# Redesigning a minibinder against LarE

The target is the ATP-dependent sacrificial sulfur transferase LarE, from Chloroflexota.

Target sequence: MRQLLSSERSSNSISNKLVELENFIASYSKVLVAYSGGVDSSLVAFVSSKVLNKGNAKIILANSPSLNSRELKYARELANKNDWNYSEIETNEFDNQDYRKNNPSRCFFCKFELYSSLDKISKECGIEVVFNGTNLDDLGDYRPGNKAASQIKVVSPLLECNISKSEVRDISLSLGLENWSKPAQPCLASRVPYGTEITMNILKQIEDAENYLHDLGFRNFRVRNHGSVARIELDESDFKTILNKKLRFGIDEKFKKLGFKFVSLDLKSFESGSLNSEI

Starting binder: MSEEEREEILKQIIELIEEFLQYVYDFYKFAEKNKDDESKMKIIQLMFEEEYQQFMKKMENLLKKLQ

A model of the two together, with the target as the first chain:
């Protein structure tokens, strides 16, 4: 009884949040959506396309060297299945030395390049606003700038409607959006230690290593590039599997063909998702 | 809370501050580089504020652990 009542309340609360999101988006006539294939931006793209129709919601993905090709393929397939007004841009963050230096500010330069490109496109297309997928857990009660006084047309519908990450997943499930349970996938550059220069060769090496682990059936992992050393971060539940002799030897052989001299397993289990939800 | 747990939290706070100071320095230099481009400066201002608020949220979470 108690579990059933809690589930019914959650469903009613989610329906109310969806209506609020729909109404918020409906207050705009034409929008440009910064789409990544992640659950947050996919929900924004889905609701924008539904509420404003295909002609008034332009869904744009940045095809960056830091975007894993498997993630890119997934993002394309999701957009195609939902018949969105979808297109891609190429971003030029690698032309920026400040990005390649890979200081803690790296993500700023990547994000700056994205929003500069989207702002230009929005002005060329006569679209007044760029939507992103920032949610309540990303910024809490803070809302960027006074929207009436702001001269920047970037809006975060999930944040404005006080929608948390868990609520994004619940709403997406209720809408039949297939990526509702997909975990966050930070860009490939995050696998390079701060202060180490990011190169195309390093990103390719990391991508190929991670795709190989994915092909073996692993899902929650990172391959950290420490020059000649690959450090595998792995979900606790997968330690027994990866230590299987045949599988472990195959991983070592593959990673050495990719250019690593040593392959290591980090003894500290991978804990990424829960830290983000605790904010 | 053990003294070891407290020391670890304090270490994390120091690391967060150090990372944020490097971030502020890079923002300042980038803003100066783009100061004559009004569109870029608006984006930079938005992104500075968002990053500052994420820093504040992380700091609040760490300070709560000391209590």
């Amino acid at each position: 009884m108690r579990q059933l009542l809690s589930s019914e309340r959650s469903s009613n609360s989610i329906s109310n949040k969806l209506v609020e999101l729909e109404n918020f988006i409906a207050s705009y006539s034409k929008v440009l959506v910064a789409y990544s294939g992640g659950v947050d931006s996919s929900l924004v793209a889905f609701v924008s396309s539904k509420v404003l129709n295909k002609g008034n919601a332009k869904i744009i993905l940045a095809n960056s060297p830091s975007l894993n090709s498997r993630e890119l393929k997934y993002a394309r397939e999701l957009a195609n299945k939902n018949d969105w007004n979808y297109s891609e841009i190429e971003t030029n963050e690698f032309d920026n030395q400040d990005y390649r230096k890979n200081n803690p500010s790296r993500c700023f330069f990547c994000k700056f390049e994205l929003y500069s490109s989207l702002d230009k496109i929005s002005k060329e297309c006569g679209i007044e606003v760029v939507f992103n997928g920032t949610n309540l857990d990303d910024l809490g009660d803070y809302r960027p700038g006074n929207k009436a006084a702001s001269q920047i047309k970037v809006v975060s519908p999930l944040l404005e409607c006080n929608i948390s990450k868990s609520e994004v997943r619940d709403i997406s499930l209720s809408l039949g959006l297939e990526n509702w349970s997909k975990p966050a996938q930070p860009c490939l550059a995050s696998r390079v230690p701060y202060g180490t220069e990011i190169t195309m060769n390093i990103l390719k090496q990391i991508e190929d290593a991670e795709n190989y682990l994915h092909d073996l059936g692993f899902r929650n992992f990172r391959v950290r590039n420490h020059g000649s050393v690959a450090r595998i971060e792995l979900d606790e539940s997968d330690f027994k599997t990866i230590l299987n002799k045949k599988l472990r030897f195959g991983i070592d052989e593959k990673f050495k063909k990719l250019g690593f001299k040593f392959v290591s397993l980090d003894l500290k289990s991978f804990e990424s998702g829960s830290l983000n939800s605790e904010i | 809370m053990s003294e070891e747990e407290r020391e670890e939290i304090l270490k994390q706070i120091i690391e967060l501050i150090e990372e944020f100071l490097q971030y502020v320095y890079d923002f300042y230099k980038f803003a100066e580089k783009n100061k004559d481009d009004e569109s870029k400066m608006k984006i930079i201002q938005l992104m500075f504020e968002e990053e500052y608020q994420q820093f504040m949220k992380k700091m609040e979470n760490l300070l709560k652990k000391l209590q």

The structures here are computed models, so every effect on binding is a prediction, not a measurement.

## 1. F27K+Q53M

F27K+Q53M scores below the starting binder. Originally, the binder's F27 rests against target F108 in helix 1, and its Q53 against target Y142 in helix 2. The variant cannot be placed reliably, so its contacts are unknown. Putting a charge beside an aromatic ring is a plausible cost, though Q53M may contribute.

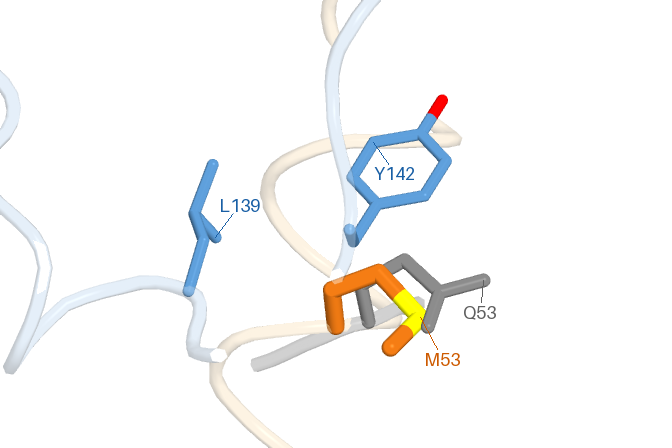
Q53M near target L139 and Y142, with the old side chain in gray, the new one in orange and target residues in blue. Throughout, dashed lines are the polar contacts of just the one model drawn; a bond that most other predictions lack is treated as absent in the text.

## 2. D26N+K40E

This pair is predicted to weaken binding. In the starting design, binder D26 hydrogen bonds to target S105, and K40 lies against target F112. One swap removes a charge and the other reverses one, but the variant's docking is too uncertain to show which matters.

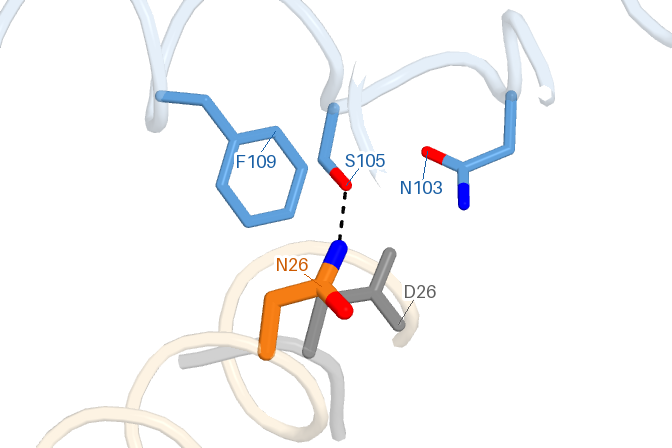
D26N beside target N103, S105 and F109.

## 3. K40W+F48M+E49R

With K40W+F48M+E49R, the modelled interface deteriorates sharply. The original binder residues meet three target aromatics: K40 contacts F112, F48 grazes F108, and E49 contacts Y142. Tryptophan's bulk or arginine's reversed charge could be responsible, but no dependable binding arrangement emerges to tell us. The starting design remains the running best.

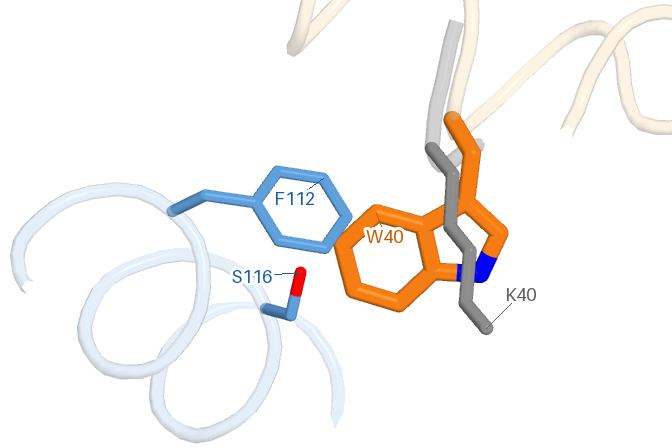
K40W near target F112 and S116, with the variant overlaid on the earlier design's pose.

## 4. E51Y+K57N

E51Y+K57N ranks better and becomes the running best. Binder position 51 has no consistent contact with the target as either residue. At 57, lysine skims the target loop around D137, L139 and G140, and the shorter, neutral asparagine does much the same. These faint contacts do not explain the gain.

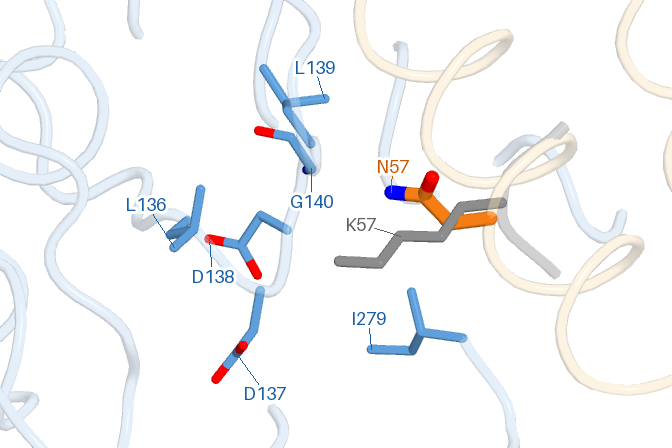
K57N beside target L136, D137, D138, L139, G140 and I279.

## 5. Q54M+M56L

The variant carrying Q54M+M56L scores level with the running best and is not kept. Binder Q54 only brushes target D138 and L139, whereas methionine settles against L139. Position 56 stays out of contact either way. A new hydrophobic contact does not necessarily improve the prediction.

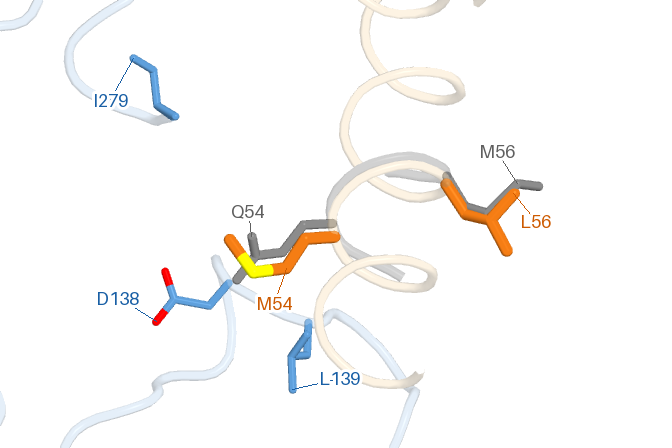
Q54M and M56L, with target D138, L139 and I279.

## 6. I44F+L46Y+M47L

The modelled interface improves with I44F+L46Y+M47L, and all three helix 2 swaps carry forward. Binder L47 keeps methionine's contacts with target F108, K111, F112 and Y115. Y46 stays against target V154, while F44 retains isoleucine's contact with F108 but gives up F112.

Elsewhere, binder Y23 gains a hydrogen bond to the backbone of target P104 and I43 reaches A149, while Y23 and F30 leave F108. Leucine may fill the aromatic patch with less flexibility than methionine, but the credit belongs to the set.

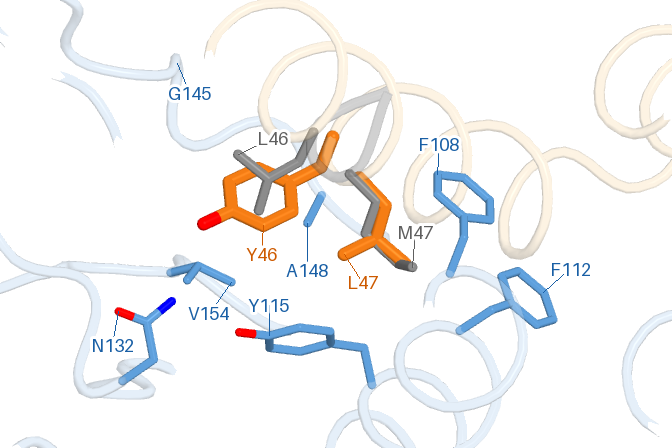
M47L and L46Y among target F108, F112, Y115, N132, G145, A148 and V154.

## 7. F27E+F48I

F27E+F48I ranks far worse than the running best. Binder F27 leaned on target F108 and F48 grazed it, and neither replacement holds a contact. Binder Y23 and F30 move onto F108, but hydrogen bonds from Y23 to target P104 and from D26 to target N103 disappear. As with lysine earlier, a charge at 27 probably suits this hydrophobic surface poorly.

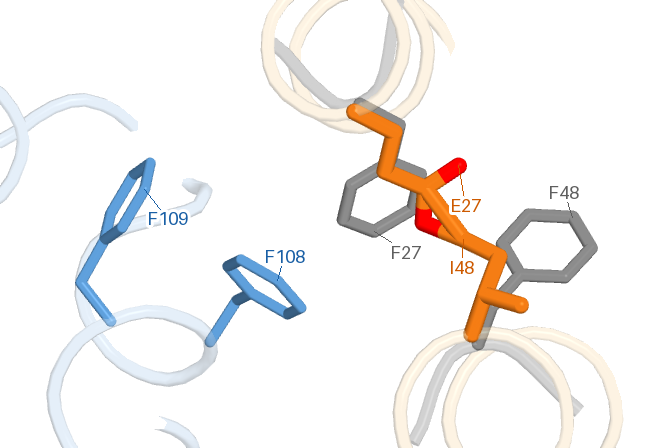
F27E and F48I, with target F108 and F109.

## 8. L47G+Q54M

Predicted binding weakens greatly with L47G+Q54M. Binder L47 was nestled among target F108, K111, F112 and Y115, and glycine leaves only a slight touch on F108. M54 again meets target L139. Since Q54M was part of a neutral pair earlier, glycine is the likely cause: it empties a central hydrophobic site and tends to destabilize helices.

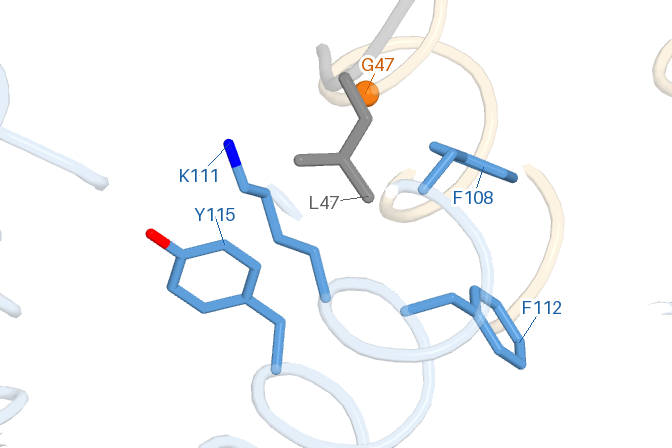
L47G facing target F108, K111, F112 and Y115.

## 9. F44W+F48Y

F44W+F48Y ranks about the same, so the running best stands. Binder W44 contacts target F108 just as phenylalanine did, while Y48 loses a marginal touch on that ring. Other contacts trade off: binder I43 gains target I152, for example, while Y23 and D26 each lose a hydrogen bond. Position 44 appears to have room for a larger ring, without evident benefit.

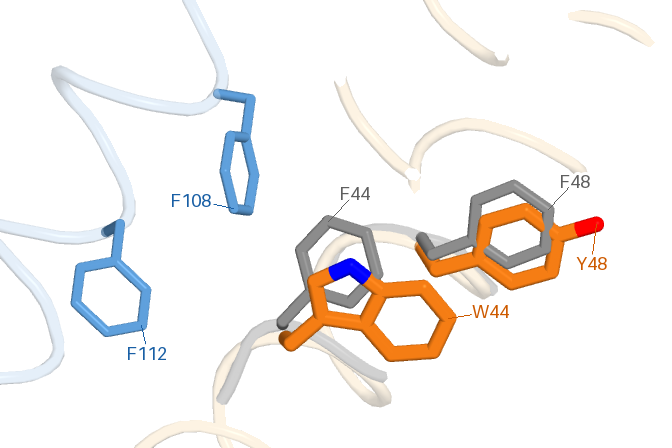
F44W and F48Y near target F108 and F112.

## 10. Y23D+F27E

The modelled interface deteriorates badly under Y23D+F27E, and the binder shifts on the target. Binder Y23 covered target P104 and S105 and hydrogen bonded to the P104 backbone, whereas aspartate contacts only S105, bonding to its backbone. E27 still touches target F108, now with a charged side chain. Replacing two rings with acids near binder D26 probably sacrifices hydrophobic burial and crowds negative charge together.

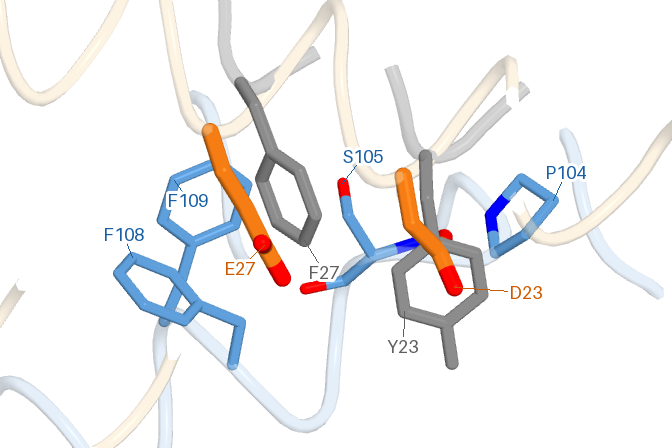
Y23D and F27E opposite target P104, S105, F108 and F109.

## 11. L47I+E50D

L47I+E50D scores far below the running best, although both swaps look conservative. Binder I47 touches the same target residues as leucine, and D50 keeps glutamate's salt bridge to target K111 but no longer reaches L139. The salt bridge from binder K33 to target D98 also goes. Isoleucine's branch near the backbone may fit less well, and aspartate may be too short. Both also favor helices less than the residues they replace.

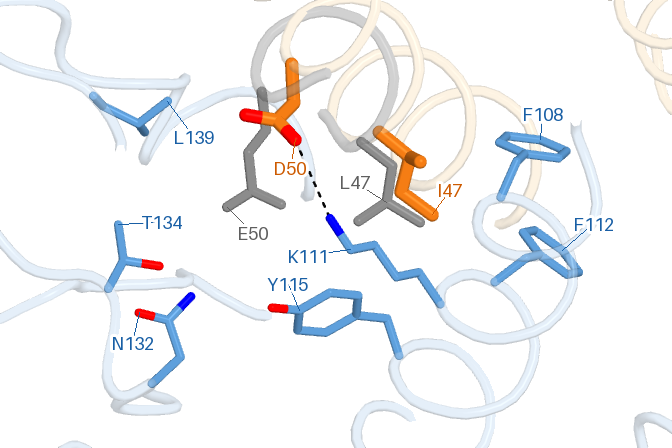
L47I and E50D, with target F108, K111, F112, Y115, N132, T134 and L139.

## 12. F30M+I43F

A large drop in predicted binding follows F30M+I43F. Binder I43 fitted against target F112, Y115, S116 and A149, but phenylalanine keeps only Y115. At binder position 30, methionine retains target F109 and trades F112 for F108. Both positions thus let go of F112, and the ring at 43 may be too bulky for the space isoleucine occupied.

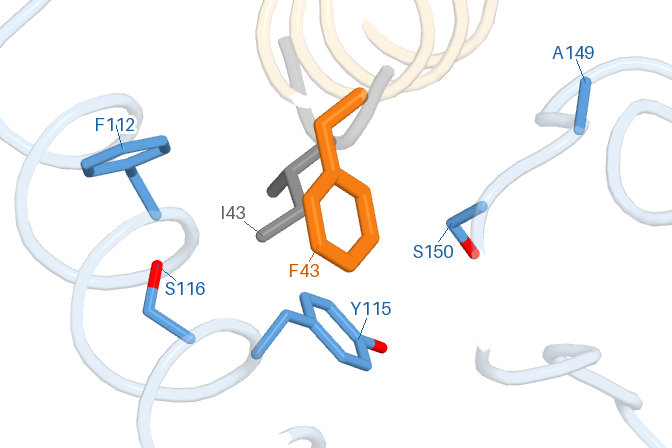
I43F beside target F112, Y115, S116, A149 and S150.

## 13. D26F+F48E+K58Y

D26F+F48E+K58Y leaves predicted binding essentially unchanged and is not adopted. Binder D26 hydrogen bonded to target N103 and S105, while phenylalanine instead lies across S105, F108 and F109. E48 loses a faint contact with F108, and Y58 reaches target I279 where lysine had no partner. The binder shifts, and its Y46 bonds to target N132. New packing may offset the lost polar contacts.

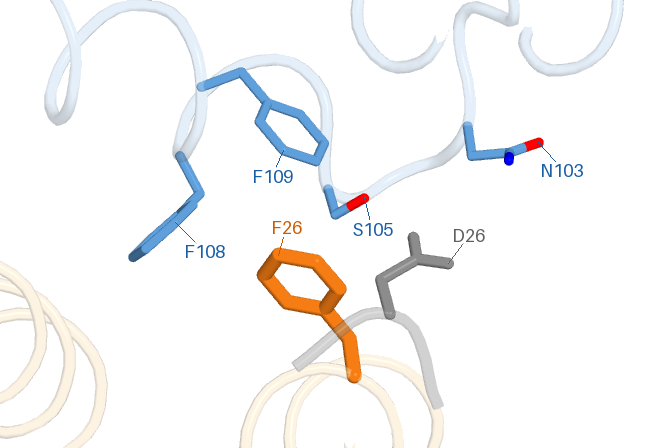
D26F among target N103, S105, F108 and F109.

## 14. F30Y+L47I

This combination ranks worse than the running best. Binder Y30 keeps phenylalanine's contacts with target F109 and F112 and adds F108, while I47 retains leucine's partners. Binder Y23 and D26 lose their hydrogen bonds to target P104 and N103. L47I has now appeared in two losing variants, which suggests shape matters at 47, though burying tyrosine's hydroxyl could also cost something.

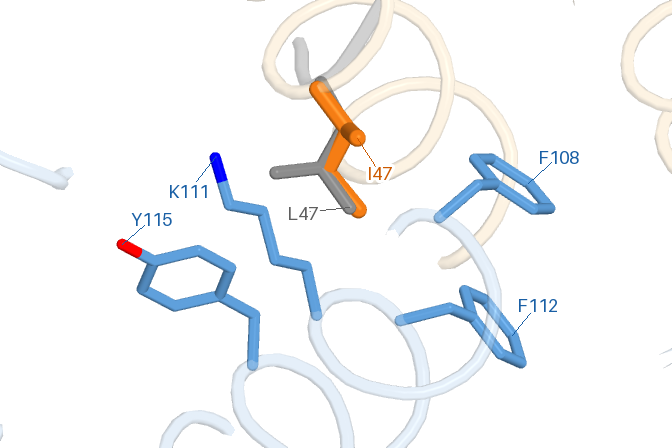
L47I against target F108, K111, F112 and Y115.

## 15. K40P+F48W

K40P+F48W is predicted to weaken binding. Binder P40 touches target F112 as lysine did, and W48 loses phenylalanine's slight contact with F108. Binder Y46 gains a hydrogen bond to target N132, but D26 loses its bond to N103 and I43 leaves A149. Proline may disturb this part of helix 2, although the swaps cannot be separated.

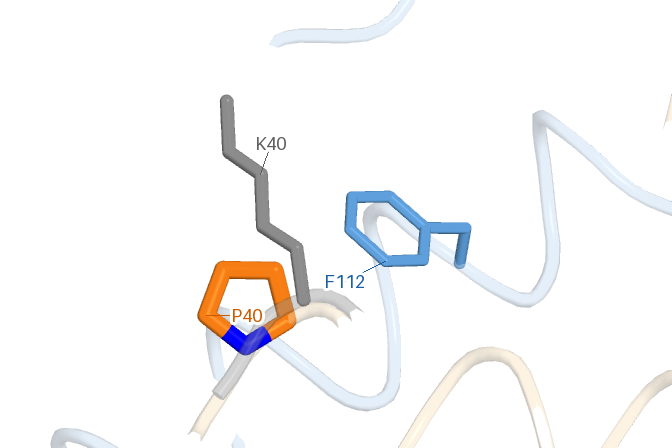
K40P next to target F112.

## 16. F27M+K58R

F27M+K58R scores above the running best and is kept. Binder F27 contacted target F108, and methionine spans both F108 and F109. Position 58 has no lasting contact as lysine or arginine. Binder Y23 and F30 return to F108 and Y46 bonds to target N132, while the hydrogen bonds to target P104 and N103 are lost. A flexible hydrophobic chain at 27 may let its neighbors settle around the target's rings, though R58 could contribute indirectly.

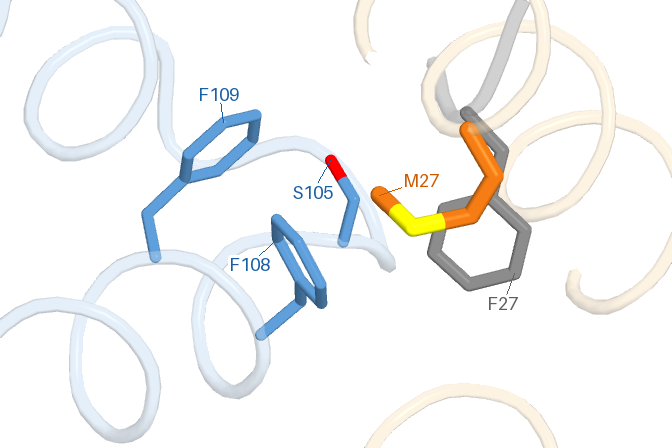
F27M near target S105, F108 and F109.

## What LarE wants from a binder

The best design overall is variant 16, which combines F27M, I44F, L46Y, M47L, E51Y, K57N and K58R. It ranks far better than the start, and its interface is modelled with confidence.

Final binder: MSEEEREEILKQIIELIEEFLQYVYDMYKFAEKNKDDESKMKIFQYLFEEYYQQFMNRMENLLKKLQ

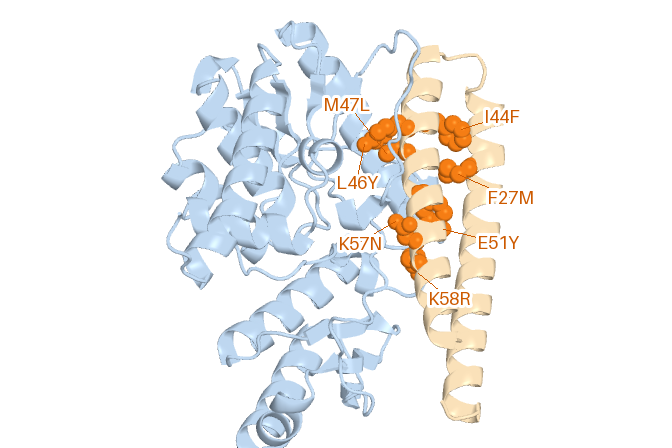
The final complex, with the target in pale blue, the binder in pale orange and side chains that differ from the start as orange spheres.

The predictions favor hydrophobic coverage of the target's aromatic patch at F108, F109, F112 and Y115. Binder helix 1 supplies Y23, a flexible M27 and an aromatic F30. Helix 2 supplies a compact I43, a ring at 44 and leucine at 47. Binder Y46 extends the surface to target P144 and V154 and hydrogen bonds to N132.

Polar residues line the edges. Binder E50 forms a salt bridge with target K111, while D26, E49 and N57 hydrogen bond to target S105, Y142 and the D138 backbone. Positions 26, 48 and 54 appear to allow some variation.

The predictions disfavor charge at binder position 27 and glycine or isoleucine at 47. With less support, they also argue against aspartate at 23 or 50, a bulky ring at 43, and glutamate, tryptophan or proline in place of K40. Every variant changes several residues together, so each single-position preference is an inference.